The starting design is a nanobody modelled against the P2 subunit of Pseudomonas phenol 2-monooxygenase, which it meets with its framework and all three CDR loops. The structures and binding effects described here are inferred by computation, not observed in experiments.

Target: MSLVFIVLQDNDNARYLVEGIVEDNPQAKVLHQPALIRIEAENRLEIRRDTMEEKFGRTWDVQEMLVDVITIGGNVDEDEERFVLEWKN

Starting design: QVQLQESGGGLVQAGGSLRLSCAASGSTSGIIFMGWYRQAPGKEREFVAAISSKGRTSYADSVKGRFTISRDNAKNTVYLQMNSLKPEDTAVYYCAVLHSSYGAYAYWGQGTQVTVSS

Predicted structure:
């Protein structure tokens, strides 16, 4: 099992991030903890610019999300369209 | 570990310019991207600009055309050239890095104050 995850600060901005992530990763599990939101999935999480622009109602780049990120588990591959987490075997 | 040192902040009149620097030291191999984020009094921290290790840049809409991010790979330093400054740009500017050691981890600087007077 290759679990990837993102841990976010639990604030209003992170709510939009969670909605966009779950939309594009229907297998992901969202865990609410004190002051934190953890999103985890087996193998892969993909965060997509186009989905986030819809959620935020404005232009958005994956480089913005660092504002809310506490930690990430997975190897990162990013470009202007998406931010992908998966462990490389 | 990565340490970040910001510099270049200060007081400037509206319409003026400042150049911020952020020098990364420590375990600097594996940096995915570096960027600038800001927090004005009473507001949440917001994105300003970032540049990846591949040179891909992004900007918040509020700063496009006025701010330019660049990097010096030999020095592991990013710069933010801020032109046509407005009072709304007043904030503490933080440098941050996404680093790939054992997955990814975010590192933050202590911040540098930018104040734009009208």
């Amino acid at each position: 099992m290759s679990l990837v995850f993102i841990v976010l600060q639990d604030n209003d901005n992170a709510r939009y991030l969670v909605e966009g992530i779950v939309e594009d990763n229907p297998q992901a599990k969202v865990l609410h903890q004190p002051a934190l939101i953890r999103i985890e999935a087996e193998n892969r999480l993909e965060i997509r610019r186009d989905t986030m622009e819809e959620k935020f109602g404005r232009t958005w780049d994956v480089q913005e999300m660092l504002v809310d990120v506490i930690t990430i588990g997975g190897n990162v591959d990013e470009d202007e369209e998406r931010f992908v987490l998966e462990w490389k075997n | 570990q990565v340490q970040l040192q910001e510099s270049g902040g200060g007081l400037v009149q509206a319409g003026g310019s400042l150049r911020l620097s952020c020098a990364a030291s420590g375990s600097t191999s594996g940096i995915i991207f570096m960027g600038w984020y800001r927090q004005a009094p009473g507001k949440e921290r917001e994105f300003v600009a970032a540049i990846s290790s591949k040179g891909r840049t992004s900007y918040a809409d509020s700063v496009k055309g006025r701010f330019t991010i660049s990097r010096d790979n030999a020095k592991n330093t990013v710069y933010l050239q801020m032109n046509s400054l407005k009072p709304e740009d007043t904030a503490v500017y933080y440098c941050a890095v996404l680093h790939s050691s054992y997955g990814a981890y975010a590192y933050w600087g202590q911040g540098t104050q930018v104040t734009v007077s009208s």

Numbering is sequential along each chain, without an antibody scheme. The binder's Phe33, Tyr37, Arg45, Phe47, Ala50, Ala106 and Trp108 cover the target's helical residues Gln63, Glu64, Leu66 and Val67. CDR2 faces an acidic patch made of the target's Asp61, Glu78, Asp79 and Glu80, while CDR3 reaches its Ile72 and Phe83. This design is the first running best.

## Variant 1: S58H+A96Q+Y105H

The binder's Ser58 hydrogen-bonds to the target's Gln63 and rests against its Asp61, while Ala96 and Tyr105 graze the target's Leu66 and Thr71. The variant ranks far worse, with no reliable pose. Histidine may not fit the serine's niche, but any of the edits could be responsible.

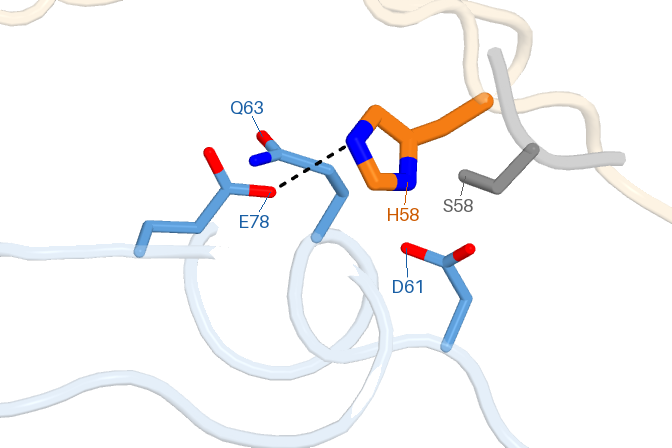
S58H near the target's Asp61, Gln63 and Glu78, with the old side chain gray, the new one orange and target residues blue. These views use one predicted model apiece and draw its polar contacts as dashes; the description keeps to bonds found in a majority of the models.

## Variant 2: F33Y+S52A+L98F

The binder's Phe33 and Leu98 share the target's Leu66 and also touch its Gln63 and Phe83, respectively. Ser52 brushes the target's Gln63 and Glu78. Predicted affinity decreases sharply, and the placement becomes uncertain. Two enlarged side chains may crowd the surface around Leu66.

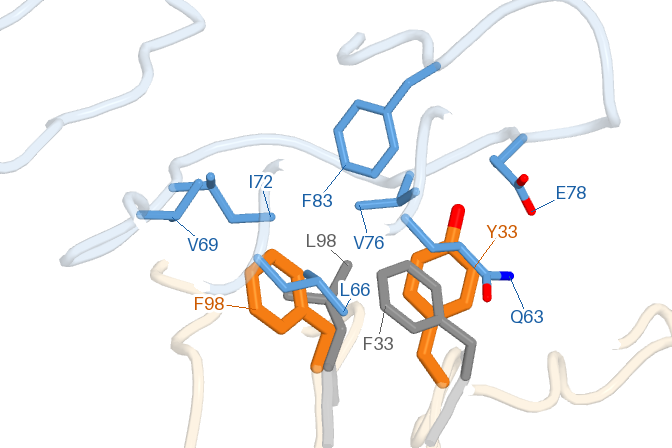
F33Y and L98F near the target's Gln63, Leu66 and Phe83.

## Variant 3: R56L

The binder's Arg56 forms salt bridges with the target's Asp61 and Glu78, hydrogen-bonds to its Asp79 backbone, and lies against Gln63 and Glu80. Leucine comes out far behind in the prediction, without a settled pose. It probably offers nothing to replace those polar bonds.

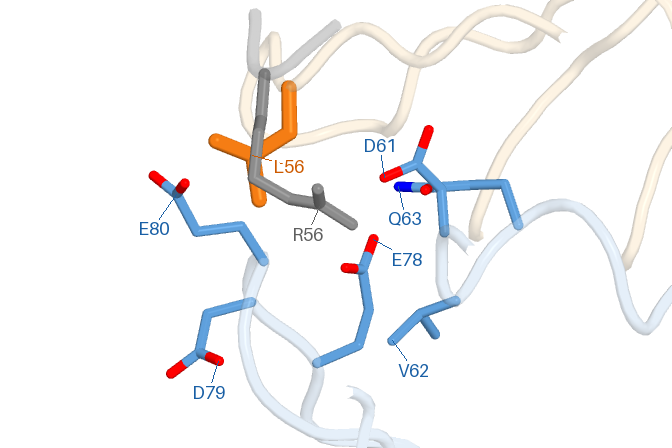
R56L among the target's Asp61, Glu78, Asp79 and Glu80.

## Variant 4: S52K

The binder's Ser52 lies just within reach of the target's Gln63 and Glu78. Lysine is computed to be strongly unfavorable, and no dependable pose emerges. Its charge complements the patch, but a long cation may crowd or repel the binder's nearby Arg56.

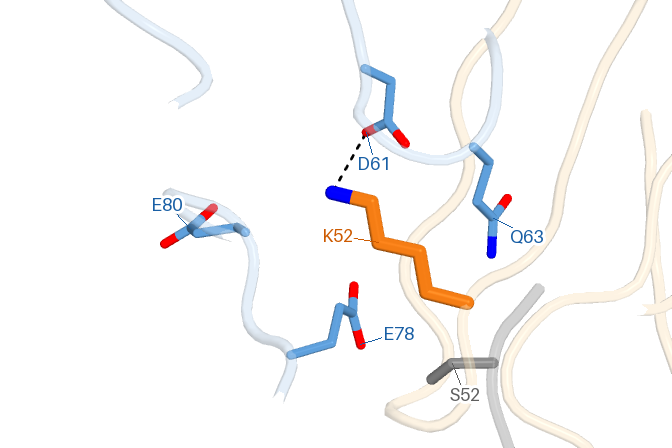
S52K near the target's Gln63 and Glu78.

## Variant 5: F33I+S52G+R56K

The binder's Phe33 covers the target's Gln63 and Leu66, Ser52 skims its Glu78, and Arg56 bridges its Asp61 and Glu78. The combination ranks much worse and cannot be placed reliably. Lysine keeps the charge without arginine's broad hydrogen-bonding group, though the lost ring or a looser backbone could matter equally.

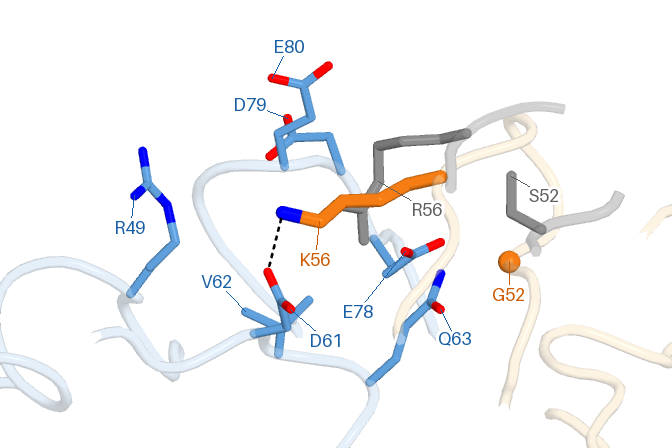
R56K and S52G near the target's Asp61, Gln63 and Glu78.

## Variant 6: F33P

The binder's Phe33 lays its ring against the target's Gln63 and Leu66. Predicted affinity decreases with proline, and the pose is unclear. Proline likely covers less of the helix while restricting the binder's backbone.

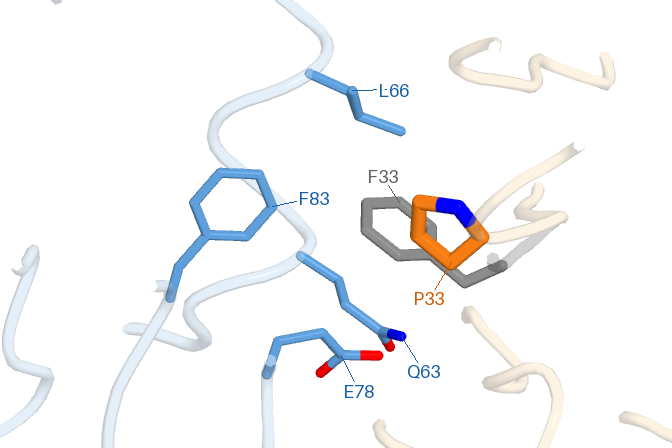
F33P beside the target's Gln63 and Leu66.

## Variant 7: R56H

Histidine replaces the binder's Arg56, which pairs with the target's Asp61 and Glu78. The variant falls far behind in the prediction, with no trustworthy placement. Shorter and mostly uncharged, histidine probably cannot maintain both salt bridges.

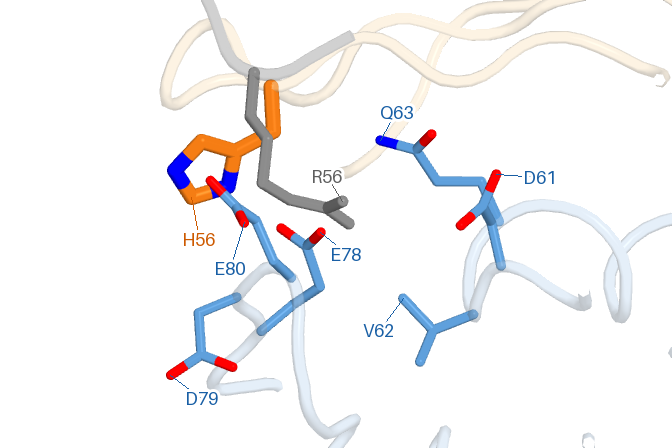
R56H facing the target's Asp61 and Glu78.

## Variant 8: Y105R

The binder's Tyr105, in CDR3, only grazes the target's Thr71. Arginine ranks better, and this variant becomes the running best. Arg105 makes no lasting target contact, and the binder's Asp61 stops packing against the target's Thr59. The contacts do not explain the gain, though extra positive charge may suit this acidic target.

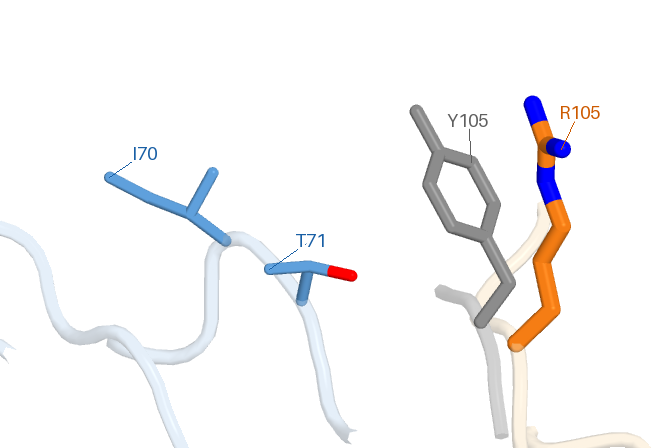
Y105R near the target's Ile70 and Thr71.

## Variant 9: F33H+A50S+L98S

The binder's Phe33 and Ala50 meet the target's Gln63, while Phe33 and Leu98 touch its Leu66, and Leu98 its Phe83. The edits are computed to be very unfavorable, leaving the pose unresolved. Together they add polarity where nonpolar packing is probably needed.

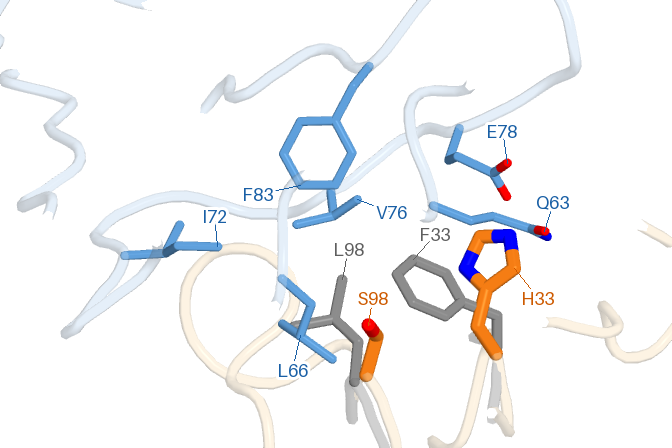
F33H and L98S, laid onto the earlier design's pose, near the target's Gln63, Leu66 and Phe83.

## Variant 10: R56N

In the running best, Arg56 still forms salt bridges with the target's Asp61 and Glu78. Predicted affinity decreases steeply with asparagine, and no firm pose is found. In these surroundings, a short neutral amide apparently does not compensate for the lost bridges.

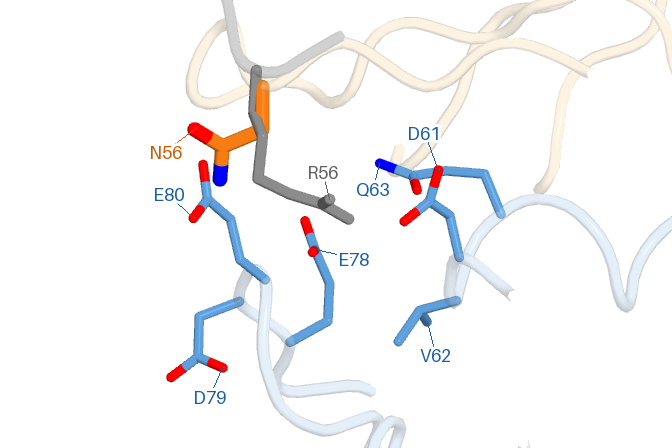
R56N near the target's Asp61, Glu78 and Glu80.

## Variant 11: S52M+G103P+A104S

The binder's Ser52 brushes the target's Gln63 and Glu78, Gly103 skims its Gly74 and Trp87, and Ala104 rests on its Ile72. This variant ranks far worse and lacks a reliable placement. Proline might reshape CDR3, but the edits' effects cannot be separated.

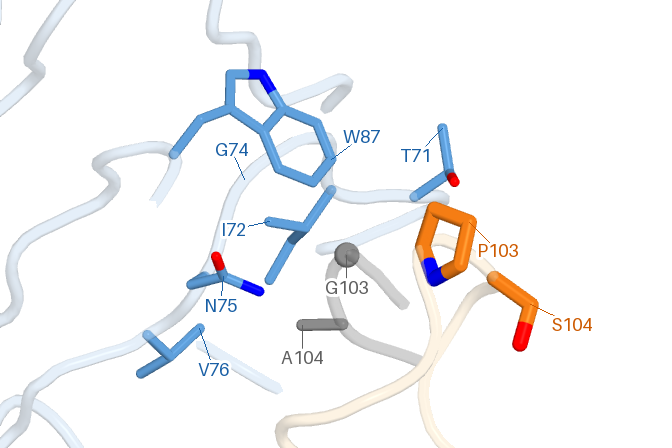
A104S and G103P, laid onto the earlier design's pose, near the target's Ile72, Gly74 and Trp87.

## Variant 12: R56K+A104F+A106I

The binder's Arg56 engages the acidic patch, while Ala104 and Ala106 sit against the target's Ile72 and Leu66. The prediction puts the variant far behind, its pose uncertain. Larger side chains may push the surfaces apart, although the lysine could also be the cause.

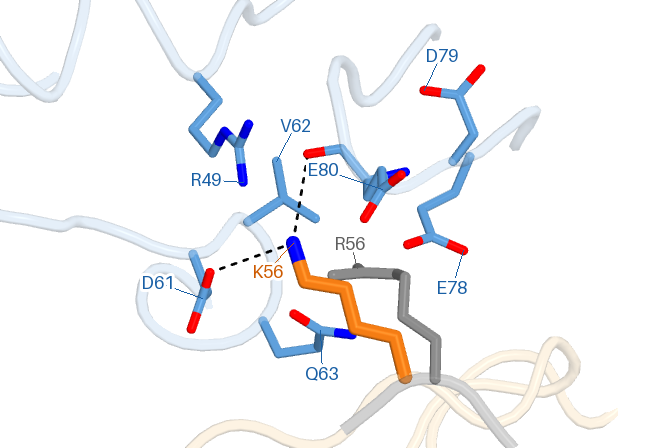
R56K near the target's Asp61, Glu78 and Glu80.

## Variant 13: S52D

The binder's Ser52 makes only glancing contact with the target's Gln63 and Glu78. Aspartate ranks worse. It presses against the like-charged Glu78, and the binder's Glu44 approaches the target's Asp12. The binder's Phe47 and Trp108 also lose their packing on the target's Gln63 and Leu66. Repulsion and poorer packing plausibly contribute in this setting.

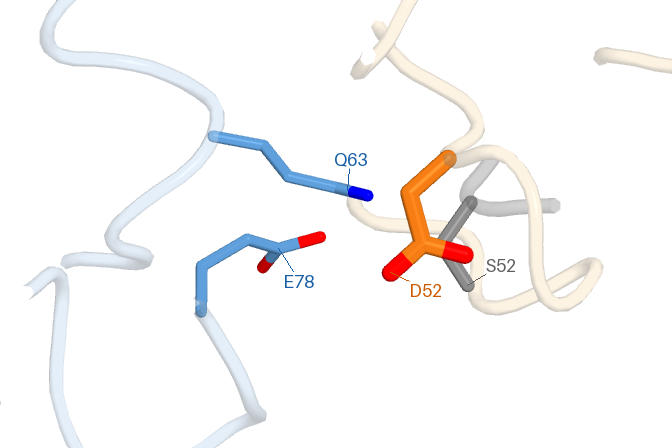
S52D beside the target's Gln63 and Glu78.

## Variant 14: Y59H

The binder's Tyr59 has no persistent target contact. Predicted affinity is essentially unchanged, so the running best stays. Histidine also stays clear of the target, which probably explains the indifference.

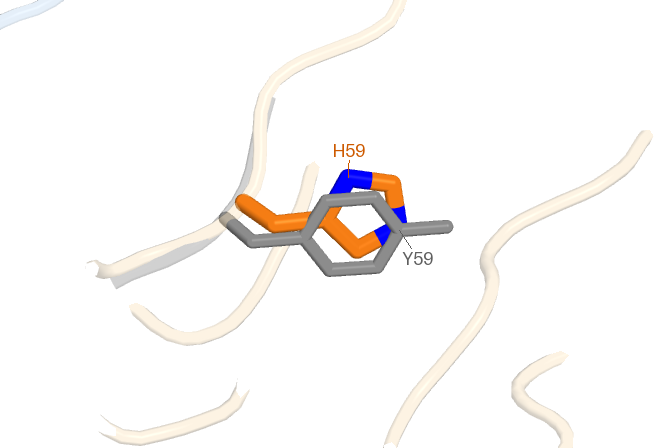
Y59H, with no target residue close enough to draw.

## Variant 15: R56E+T57S+L98I

The binder's Arg56 pairs with the target's Asp61 and Glu78, Thr57 grazes its Gln63, and Leu98 touches its Leu66 and Phe83. The set is computed to be highly unfavorable, with no clear pose. Charge reversal facing the acidic patch is a likely cause, though it is not isolated here.

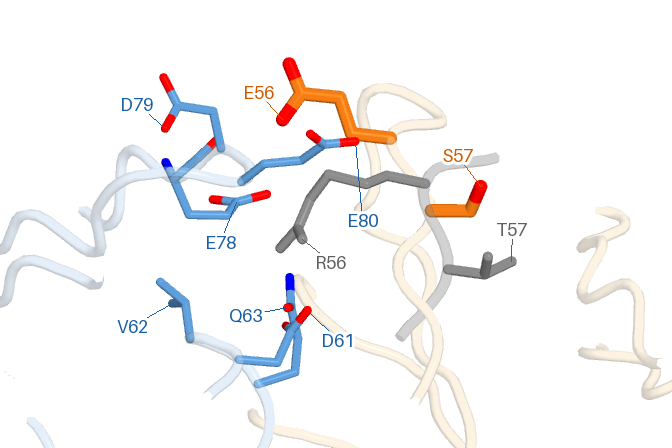
R56E and T57S near the target's Asp61, Gln63 and Glu78.

## Variant 16: S52D+R56N+Y59H

The binder's Ser52 brushes the target's Gln63 and Glu78, Arg56 bridges its Asp61 and Glu78, and Tyr59 has no steady partner. The combination comes out ahead in the prediction and becomes the running best, retaining Y105R.

Asp52 still meets the like-charged Glu78, Asn56 rests on the target's Glu80, and His59 grazes its Asp61. The binder's Phe47 gains the target's Asp61, the binder's own Asp61 regains the target's Thr59, and Leu98 trades the target's Leu66 for Val76. Separately, these edits rank worse, far worse and about the same, so their effects do not simply add. Together they may let the interface settle differently, without needing arginine's salt bridges.

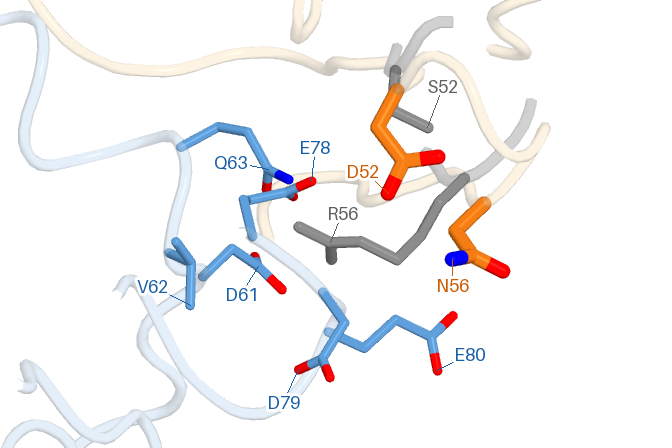
R56N and S52D near the target's Asp61, Glu78 and Glu80.

## Variant 17: T57N

In the running best, Thr57 lightly touches the target's Glu80. Predicted affinity increases with asparagine, and the edit is kept. Asn57 has no stable target contact, but the binder's Lys54 gains a salt bridge with the target's Asp77. The benefit may be indirect, through the shape of CDR2.

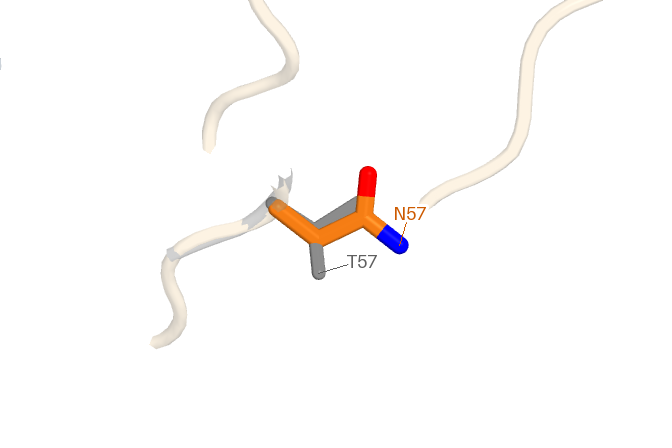
T57N, with no target residue near enough to show.

## What the target asks of a binder

The best design overall is variant 17, carrying S52D+R56N+T57N+Y59H+Y105R. It ranks far better than the start, and its interface is predicted with confidence.

Final design: QVQLQESGGGLVQAGGSLRLSCAASGSTSGIIFMGWYRQAPGKEREFVAAIDSKGNNSHADSVKGRFTISRDNAKNTVYLQMNSLKPEDTAVYYCAVLHSSYGARAYWGQGTQVTVSS

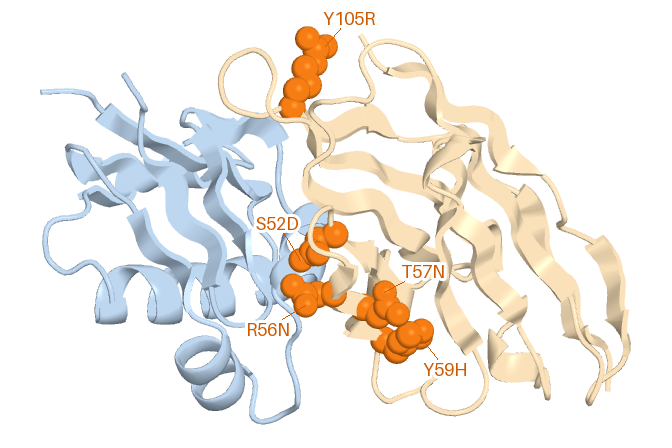
The final complex, with the target pale blue, the binder pale orange and side chains that differ from the start as orange spheres.

The predictions favor aromatic cover over the target's helix from the binder's Phe33, Tyr37, Phe47 and Trp108, with Tyr37 and Ser58 hydrogen-bonding to the target's Gln63. The binder's Ile32 and Leu98 supply nonpolar contact with the target's Val76, and Leu98 also with its Phe83. Small residues remain at binder positions 50, 104 and 106, although alternatives are tested only in combinations. At the edge, position 105 favors arginine over tyrosine.

At the acidic patch, the predictions favor a matched set of CDR2 residues: either Ser52 with Arg56 or, better, Asp52, Asn56 and His59 together, with Asn57 added and Lys54 pairing with the target's Asp77. They argue against replacing Ser52 or Arg56 alone, putting proline at position 33, and making the nonpolar contacts bulkier or more polar several at a time.